Nanobody against the ribonuclease P protein component: replacements at the interface

The target is the protein component of ribonuclease P from Actinomycetota, part of the enzyme that trims the 5′ ends of precursor tRNAs. The sequence shown may be one domain of it.

Target: MTRSCTVVALSSKKSFRRLTETGDRARSRSLSLVYRLDDSLDTINVAYSVGKKVGKAVIRNKVKRRLRSLVREHSNQMPNGDYLVMVSPKVVDRRFTELRDEMRAILPLGAGRGYGDGELDV

The binder is a nanobody of 113 residues, numbered sequentially along the chain.

Starting design: QVQLQESGGGLVQPGGSLRLSCAASGTSVSKNPMGWYRQAPGKERELVASIMIAGNKNYAESVEGRFTISRDNVKNTLYLQMNSLKPEDTAMYYCRDLLTQSWGQGTQVTVSS

In silico complex, binder last:
């Protein structure tokens, strides 16, 4: 694997506020995304919001773990910037492969850094 | 060396329609996530519509149901069909390649009676 893109937690209050106030939005059936692309950054900064309406803590932690796995899976195709991944309660009814399809539908993915394709067919 | 060239803007009456085009070179509208943004005088540039490489389309609430983003992979061109235009849609419209974060030069849309 030629890369492991640096995915870090979005923890700065200033960055989070800027993201939620000025970020671009994308939605799917059970996911919502706010993002602010910034090629001056060296990282992909991600926060996850899994609200209490999704379920009890064990369910929310499972959902969050799935989201982290999917972001890591696609990180080499994501532009640098700040990202907030949110879910609706519908997320509990999604199989992992369906959630992967939703994530691919809302992330601003390219064909990978340095190459034109290989991983995505559209 | 990504180049994005918008066209199709102009003056139109309220309720009218326009189709914006963005001819791309040095990138692929089918292999990169693409967006249309607009900027009215004195306001920040805002996302109007985006299309991701899997084909998912996203719209600002203010234009949903009236605007349609699409692409033609053969012509390597991104489109924005704008129907039921309102004076509030008056702005400079920009094409953007979201992966490379490249911008076009913009095309003016003016909705006025």
């Amino acid at each position: 694997m030629t890369r492991s893109c640096t995915v870090v937690a979005l923890s700065s209050k200033k960055s989070f506020r800027r993201l939620t106030e000025t970020g671009d939005r994308a939605r799917s059936r059970s996911l919502s995304l706010v993002y602010r692309l910034d090629d001056s950054l060296d990282t992909i900064n991600v926060a996850y919001s899994v609200g209490k309406k999704v379920g009890k803590a064990v369910i929310r932690n499972k959902v969050k773990r799935r989201l982290r796995s999917l972001v890591r899976e696609h990180s080499n195709q994501m532009p640098n910037g700040d990202y907030l991944v949110m879910v609706s309660p519908k997320v509990v009814d999604r199989r992992f492969t369906e959630l992967r399809d939703e994530m691919r539908a809302i992330l601003p993915l390219g064909a990978g850094r340095g190459y034109g394709d290989g991983e995505l067919d559209v | 060396q990504v180049q994005l060239q918008e066209s199709g803007g102009g003056l139109v009456q309220p309720g009218g329609s326009l189709r914006l085009s963005c001819a791309a070179s040095g990138t692929s509208v089918s292999k990169n996530p693409m967006g249309w943004y607009r900027q009215a005088p004195g306001k920040e540039r805002e996302l109007v519509a985006s299309i991701m490489i899997a084909g998912n389309k996203n719209y600002a609430e203010s234009v949903e149901g009236r605007f349609t983003i699409s692409r033609d992979n053969v012509k390597n061109t991104l489109y924005l069909q704008m129907n039921s235009l309102k004076p509030e849609d008056t702005a400079m419209y920009y094409c953007r390649d979201l992966l490379t974060q490249s911008w076009g030069q913009g095309t003016q849309v003016t909705v006025s009676s």

Every effect and contact described here is computed, resting on a structure prediction model's score for the interface; nothing is measured.

The starting design sits on a largely nonpolar patch of the target edged with charge. In CDR1, P33 packs against target P108 and L109. In CDR2, M52 lies among target Y35, A105, L107 and P108, I53 meets L109, and N56 and N58 hydrogen-bond to the backbone of A105 and R27. In CDR3, L98 covers target L37 and P108, L99 meets P79 and G110, and Q101 lies along L37, D38 and D39, with a hydrogen bond to the backbone of D39. Framework Y37 and L47 both touch target D24. This design is the first parent.

Candidate 1. The replacements are P to Y at position 33, I to V at position 53 and L to S at position 99. In the parent, P33 and I53 share target L109, while L99 packs on P79 and G110. The complex formed by the target and this triple variant is predicted to be much looser than the parent's, so the parent stays. The model gives no reliable placement for the new side chains. One plausible factor is S99, which is too small and polar to replace leucine's nonpolar contact.

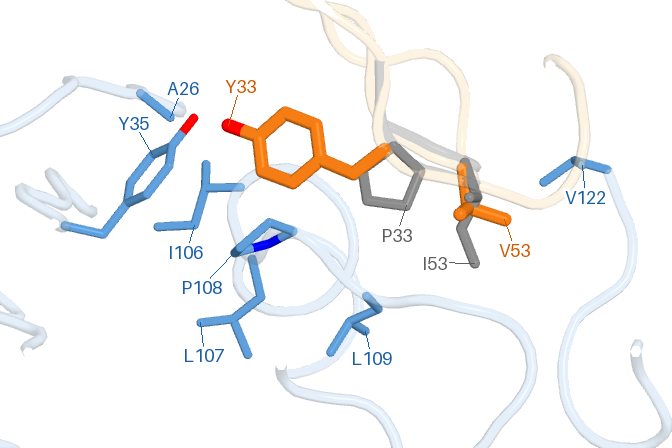
P33Y and I53V laid onto the earlier design's pose, near target P108 and L109, with old side chains gray, new ones orange and target residues blue. In every panel, a dashed line is a polar contact in that particular model; the text goes by what most predictions agree on, which may be fewer bonds.

Candidate 2. The replacements are M to F at position 52, K to A at position 57 and N to Y at position 58. M52 packs on target Y35, A105, L107 and P108; K57 has no lasting contact; N58 touches A26 and bonds to the backbone of R27. As far as binding the target goes, the set is predicted to be detrimental, and the parent is kept. F52 trades A105 for I106, Y58 bonds to the backbone of A105 instead of R27, and L98 loses P108. These exchanges do not clearly explain the result.

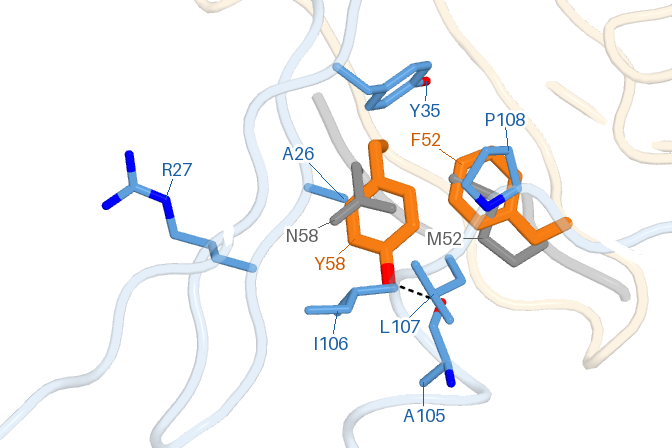
M52F and N58Y beside target A26, R27, Y35, A105 and I106.

Candidate 3. The replacements are K to V at position 31, M to W at position 52 and N to V at position 58. K31 only grazes target G110 and A111, M52 fills the pocket around Y35 and L107, and N58 holds A26 and the backbone of R27. The set is expected to weaken binding severely; the parent is unchanged. The new contacts cannot be read with confidence. Tryptophan's bulk at position 52 may be hard to fit where methionine sat.

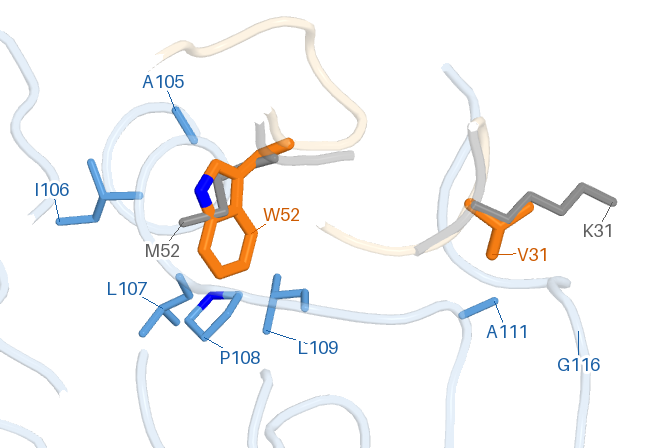
M52W and K31V laid onto the earlier design's pose, near target A105, I106, L107, P108 and A111.

Candidate 4. The replacements are P to G at position 33, A to L at position 54 and R to Y at position 96. P33 packs on target P108 and L109, A54 brushes R104, and R96 lies loosely near D24 and L37. Built from the parent, this variant is predicted to be by far the weaker binder toward the target, and it is dropped. Its interface is not resolved. Glycine has no side chain to cover P108 and L109, which may contribute.

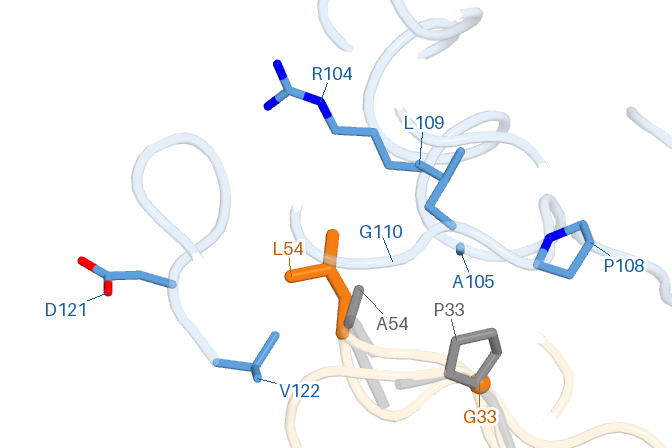
A54L and P33G laid onto the earlier design's pose, near target R104, A105, P108 and L109.

Candidate 5. The replacements are M to I at position 52, L to F at position 98 and L to I at position 99. M52 sits among target Y35, A105, L107 and P108, L98 covers L37 and P108, and L99 meets P79 and G110. Binding is evaluated for the set, which is predicted to hurt it badly; the parent remains. No dependable contacts emerge. All three positions stay nonpolar, so side-chain shape and size are likelier culprits than polarity.

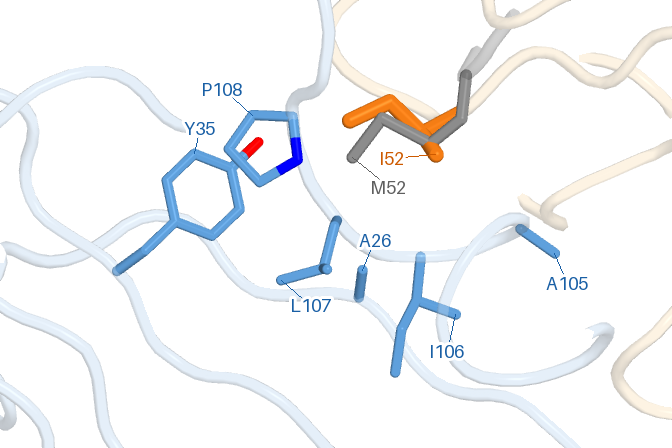
M52I beside target Y35, A105, I106, L107 and P108.

Candidate 6. The replacements are S to D at position 50, I to L at position 53 and L to F at position 99. S50 lightly touches target Y35, I53 packs on L109, and L99 on P79 and G110. The complex with this variant is likely far looser than the parent's, by prediction, and the parent stands. The modelled pose is too uncertain to interpret. D50 brings a negative charge close to the ring of Y35, a possible cost.

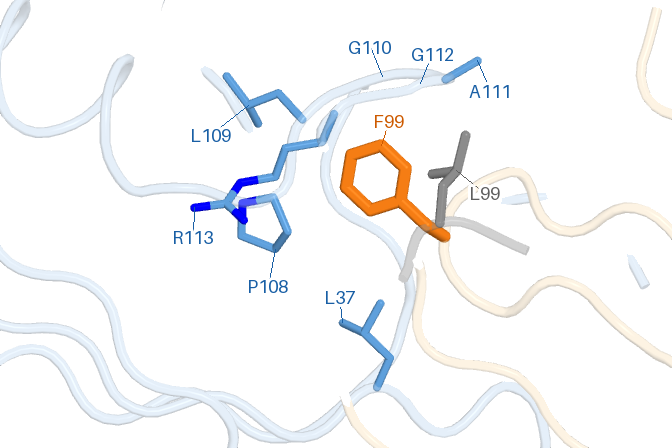
L99F near target L37, P108, L109, G110 and A111.

Candidate 7. The replacements are P to E at position 33, N to W at position 56 and L to W at position 98. P33 rests on target P108 and L109, N56 packs on A105 and bonds to its backbone, and L98 covers L37 and P108. As far as binding goes, the set is predicted to be strongly detrimental, and the parent is retained. Where the new groups settle is unclear. E33 would put a charge against nonpolar P108 and L109, which probably does not help.

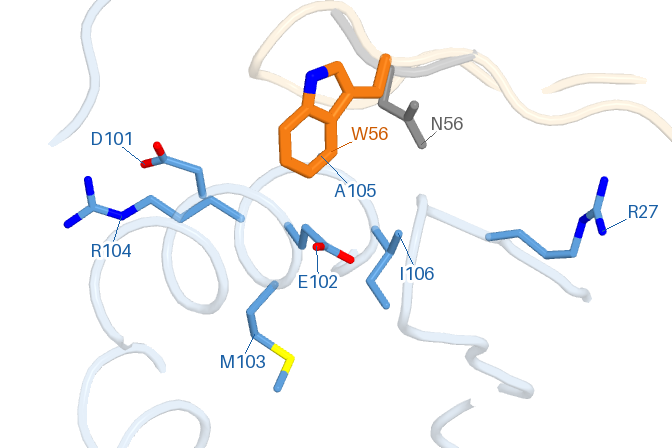
N56W laid onto the earlier design's pose, near target R27, R104, A105 and I106.

Candidate 8. The replacements are S to G at position 50, L to F at position 98 and L to R at position 99. S50 grazes target Y35, L98 packs on L37 and P108, and L99 on P79 and G110. The set is expected to weaken binding greatly, leaving the parent in place. The binder shifts: F98 moves to D24 and Y35, R99 forms a salt bridge with D39, and R96 forms one with D24. P33 loses L109, M52 loses L107 and L47 loses D24. The new charge pairs apparently do not make up for the lost nonpolar contact.

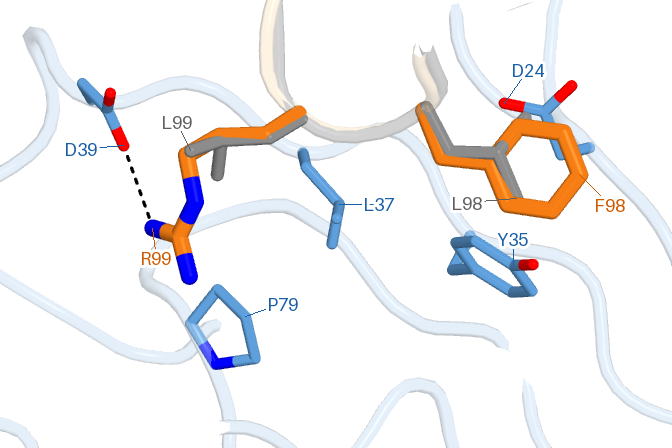
L99R and L98F in the new pose, with the old binder laid on, near target D24, Y35, L37, D39 and P79.

Candidate 9. The replacements are S to V at position 30, S to A at position 50 and A to G at position 54. S30 has no settled contact, S50 lightly meets target Y35, and A54 lightly meets R104. Toward the target, this variant of the parent is predicted to be much the weaker binder, and it is not carried forward. None of the three new residues holds a lasting contact, and the binder shifts on the target. With so little contact at stake beforehand, the contacts do not explain the size of the drop.

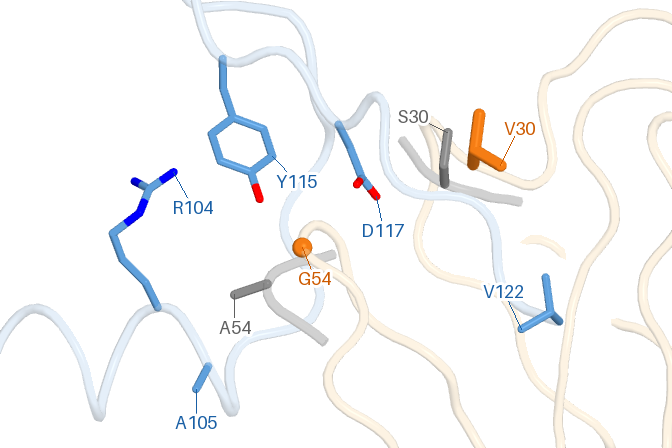
A54G and S30V near target R104, A105, Y115 and D117.

Candidate 10. The replacements are P to R at position 33, M to W at position 52 and L to Q at position 98. All three old residues touch target P108; P33 also reaches L109, M52 reaches Y35, A105 and L107, and L98 reaches L37. Binding is evaluated for the set, which is predicted to hurt it heavily, so the parent holds. No new contact can be trusted. R33 and Q98 bring charge and polarity to a nonpolar surface, a likely mismatch.

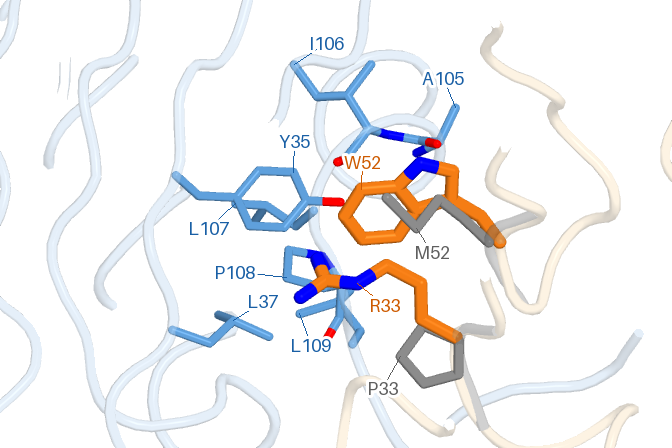
M52W and P33R laid onto the earlier design's pose, near target Y35, A105, L107, P108 and L109.

Candidate 11. The replacements are S to A at position 50, L to N at position 99 and Q to G at position 101. S50 skims target Y35, L99 packs on P79 and G110, and Q101 packs on L37, D38 and D39 while bonding to the backbone of D39. The complex with this variant is predicted to be much looser than the parent's; the parent continues. Its contacts are unresolved. Glycine cannot supply the side-chain contacts of Q101, a reasonable partial explanation.

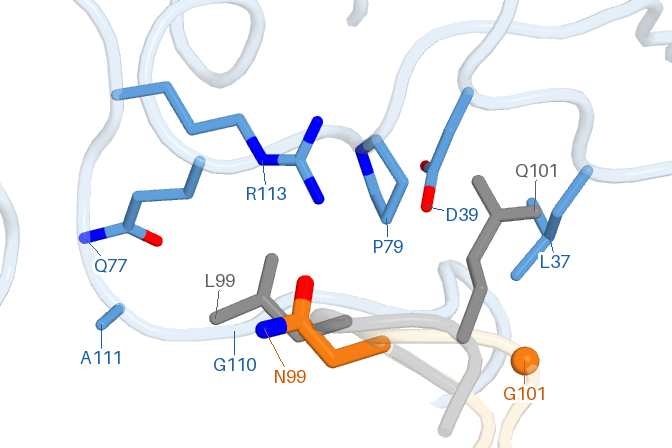
L99N and Q101G near target L37, D39, Q77, P79 and G110.

Candidate 12. The replacements are S to Y at position 50, M to F at position 52 and N to F at position 56. S50 barely reaches target Y35, M52 packs on Y35, A105, L107 and P108, and N56 bonds to the backbone of A105. As far as binding goes, the set is predicted to be highly detrimental, and the parent is kept. The model does not settle on an interface. F56 has no polar group to replace the asparagine's hydrogen bond, which may matter.

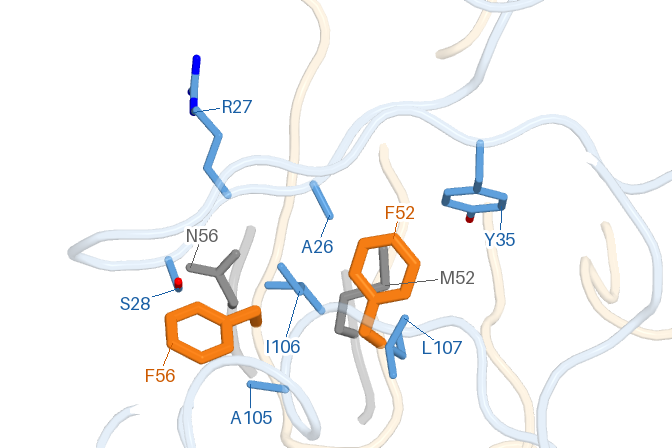
M52F and N56F near target A26, R27, Y35, A105 and I106.

Candidate 13. The replacements are S to I at position 28, M to F at position 52 and L to Y at position 99. S28 has no stable contact, M52 packs on target Y35, A105, L107 and P108, and L99 on P79 and G110. The set is expected to improve binding, and this candidate becomes the parent. F52 now touches A26 and I106 as well as Y35, L107 and P108, while Y99 adds Q77. L98 gives up P108, and I28 still touches nothing steadily. The broader aromatic contact may account for the gain, though the replacements are not separated.

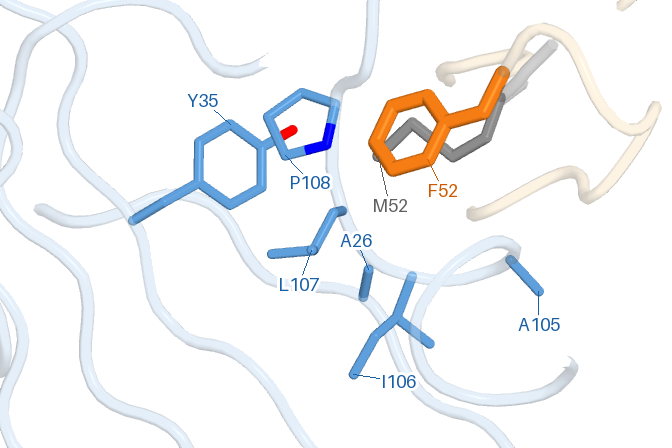
M52F beside target A26, Y35, I106, L107 and P108.

Candidate 14. The replacements are P to A at position 33, K to I at position 57 and N to F at position 58. In the current parent, P33 packs on target P108 and L109, K57 has no lasting contact, and N58 packs on A26. Toward the target, the variant is predicted to be the stronger binder, and it becomes the parent. A33 keeps P108 and pairs backbone to backbone with L109; F58 covers A26 and I106. N32 gains G110, and Y99 gains M78 plus a hydrogen bond from its own backbone to R3. Added nonpolar contact from F58 is a likely contributor, but I57 touches nothing steadily and the set was not split.

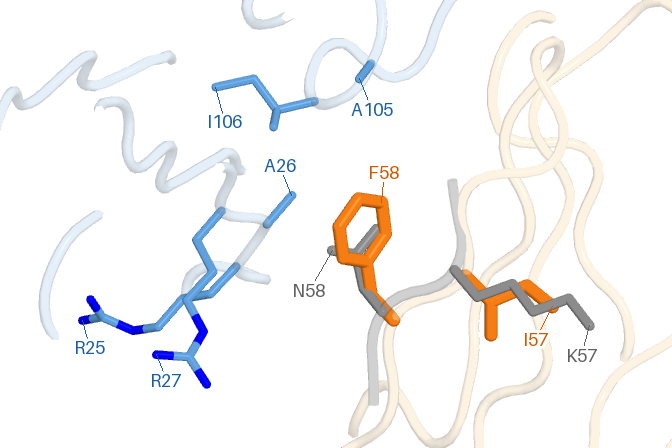
N58F and K57I near target R25, A26, R27, A105 and I106.

Candidate 15. The replacements are F to N at position 58, Y to L at position 99 and Q to R at position 101. F58 packs on target A26 and I106. The side chain of Y99 bonds to the backbone of N76 and G112, and that of Q101 to the backbone of D38, D39 and N80. Binding is evaluated for the set, which is predicted to hurt it badly, so candidate 14 remains the parent. The binder shifts. N58 regains the backbone of R27 but loses I106, L99 moves to L37 and D39, and R101 lies close to R36. That pairing of like charges is probably unfavorable.

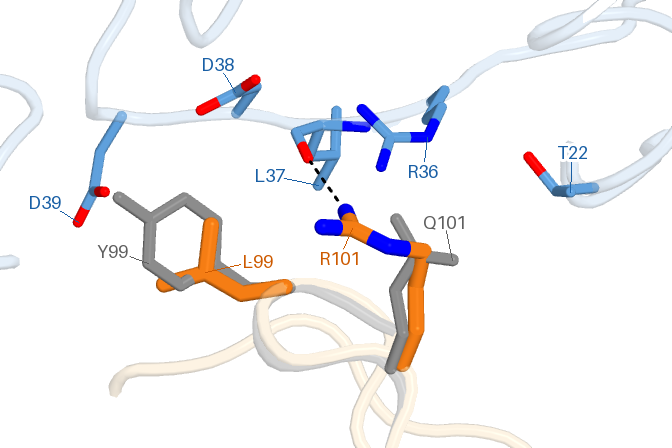
Y99L and Q101R in the new pose, with the old binder laid on, near target T22, R36, L37, D38 and D39.

Candidate 16. The replacements are I to V at position 53, R to W at position 96 and Y to F at position 99. I53 packs on target L109, R96 brushes L37, and Y99 spans Q77, M78, P79, G110 and G112 with its hydrogen bonds to the backbone of N76 and G112. The complex with this variant is predicted to be far looser than the parent's, and the parent is kept. No reliable new contacts appear. Phenylalanine lacks tyrosine's hydroxyl and cannot make those side-chain hydrogen bonds, a plausible part of the loss.

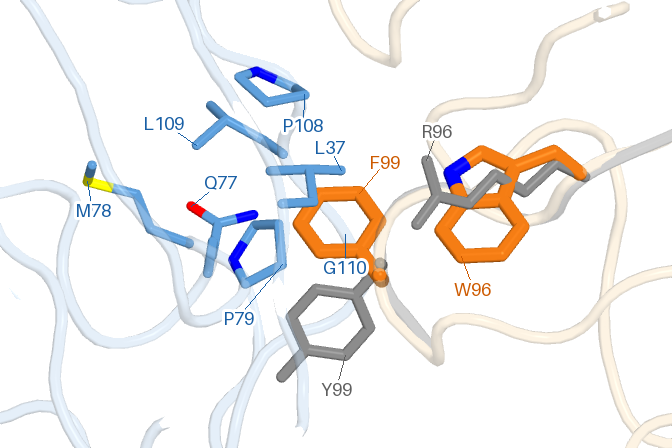
Y99F and R96W laid onto the earlier design's pose, near target L37, Q77, M78, P79 and G110.

The best design overall is candidate 14, predicted to bind far better than the starting design. It carries I28, A33, F52, I57, F58 and Y99.

Final design: QVQLQESGGGLVQPGGSLRLSCAASGTIVSKNAMGWYRQAPGKERELVASIFIAGNIFYAESVEGRFTISRDNVKNTLYLQMNSLKPEDTAMYYCRDLYTQSWGQGTQVTVSS

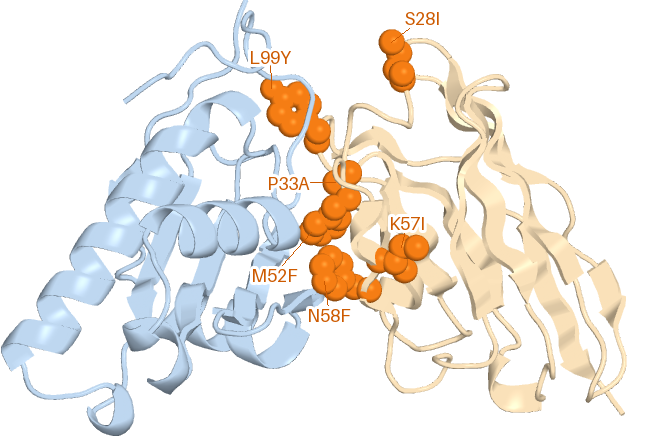
The whole final complex, with the target pale blue, the binder pale orange and the side chains that differ from the start shown as orange spheres.

What this target wants from a binder

The predictions favor a nonpolar center with hydrogen bonds around it. Position 52 suits phenylalanine, which packs on target Y35, I106, L107 and P108. It also appears in two losing sets, so it is not sufficient alone; tryptophan and isoleucine appear only in losing sets. Position 58 favors phenylalanine over A26 and I106, while tyrosine, valine and a return to asparagine all came with losses.

Position 33 favors a small nonpolar residue: alanine is in the best design, whereas glycine, tyrosine, glutamate and arginine came with large losses. Position 99 favors tyrosine, whose ring and hydroxyl both find partners in the final model. Serine, asparagine, arginine, isoleucine, phenylalanine and a return to leucine all fared worse in their sets.

Several original residues look worth keeping: L98 over L37 and P108, I53 on L109, N56 at A105, and Q101 along D38 and D39. S50 touches little, yet every set that changed it lost heavily, for reasons the contacts do not show.

Best avoided are charges facing P108 and L109, positive charge near target R36, and trading the nonpolar contacts for new salt bridges. Because replacements were always made in threes, these are leanings for each position, not isolated effects. The isoleucines at 28 and 57 in particular have no steady contact to justify crediting them.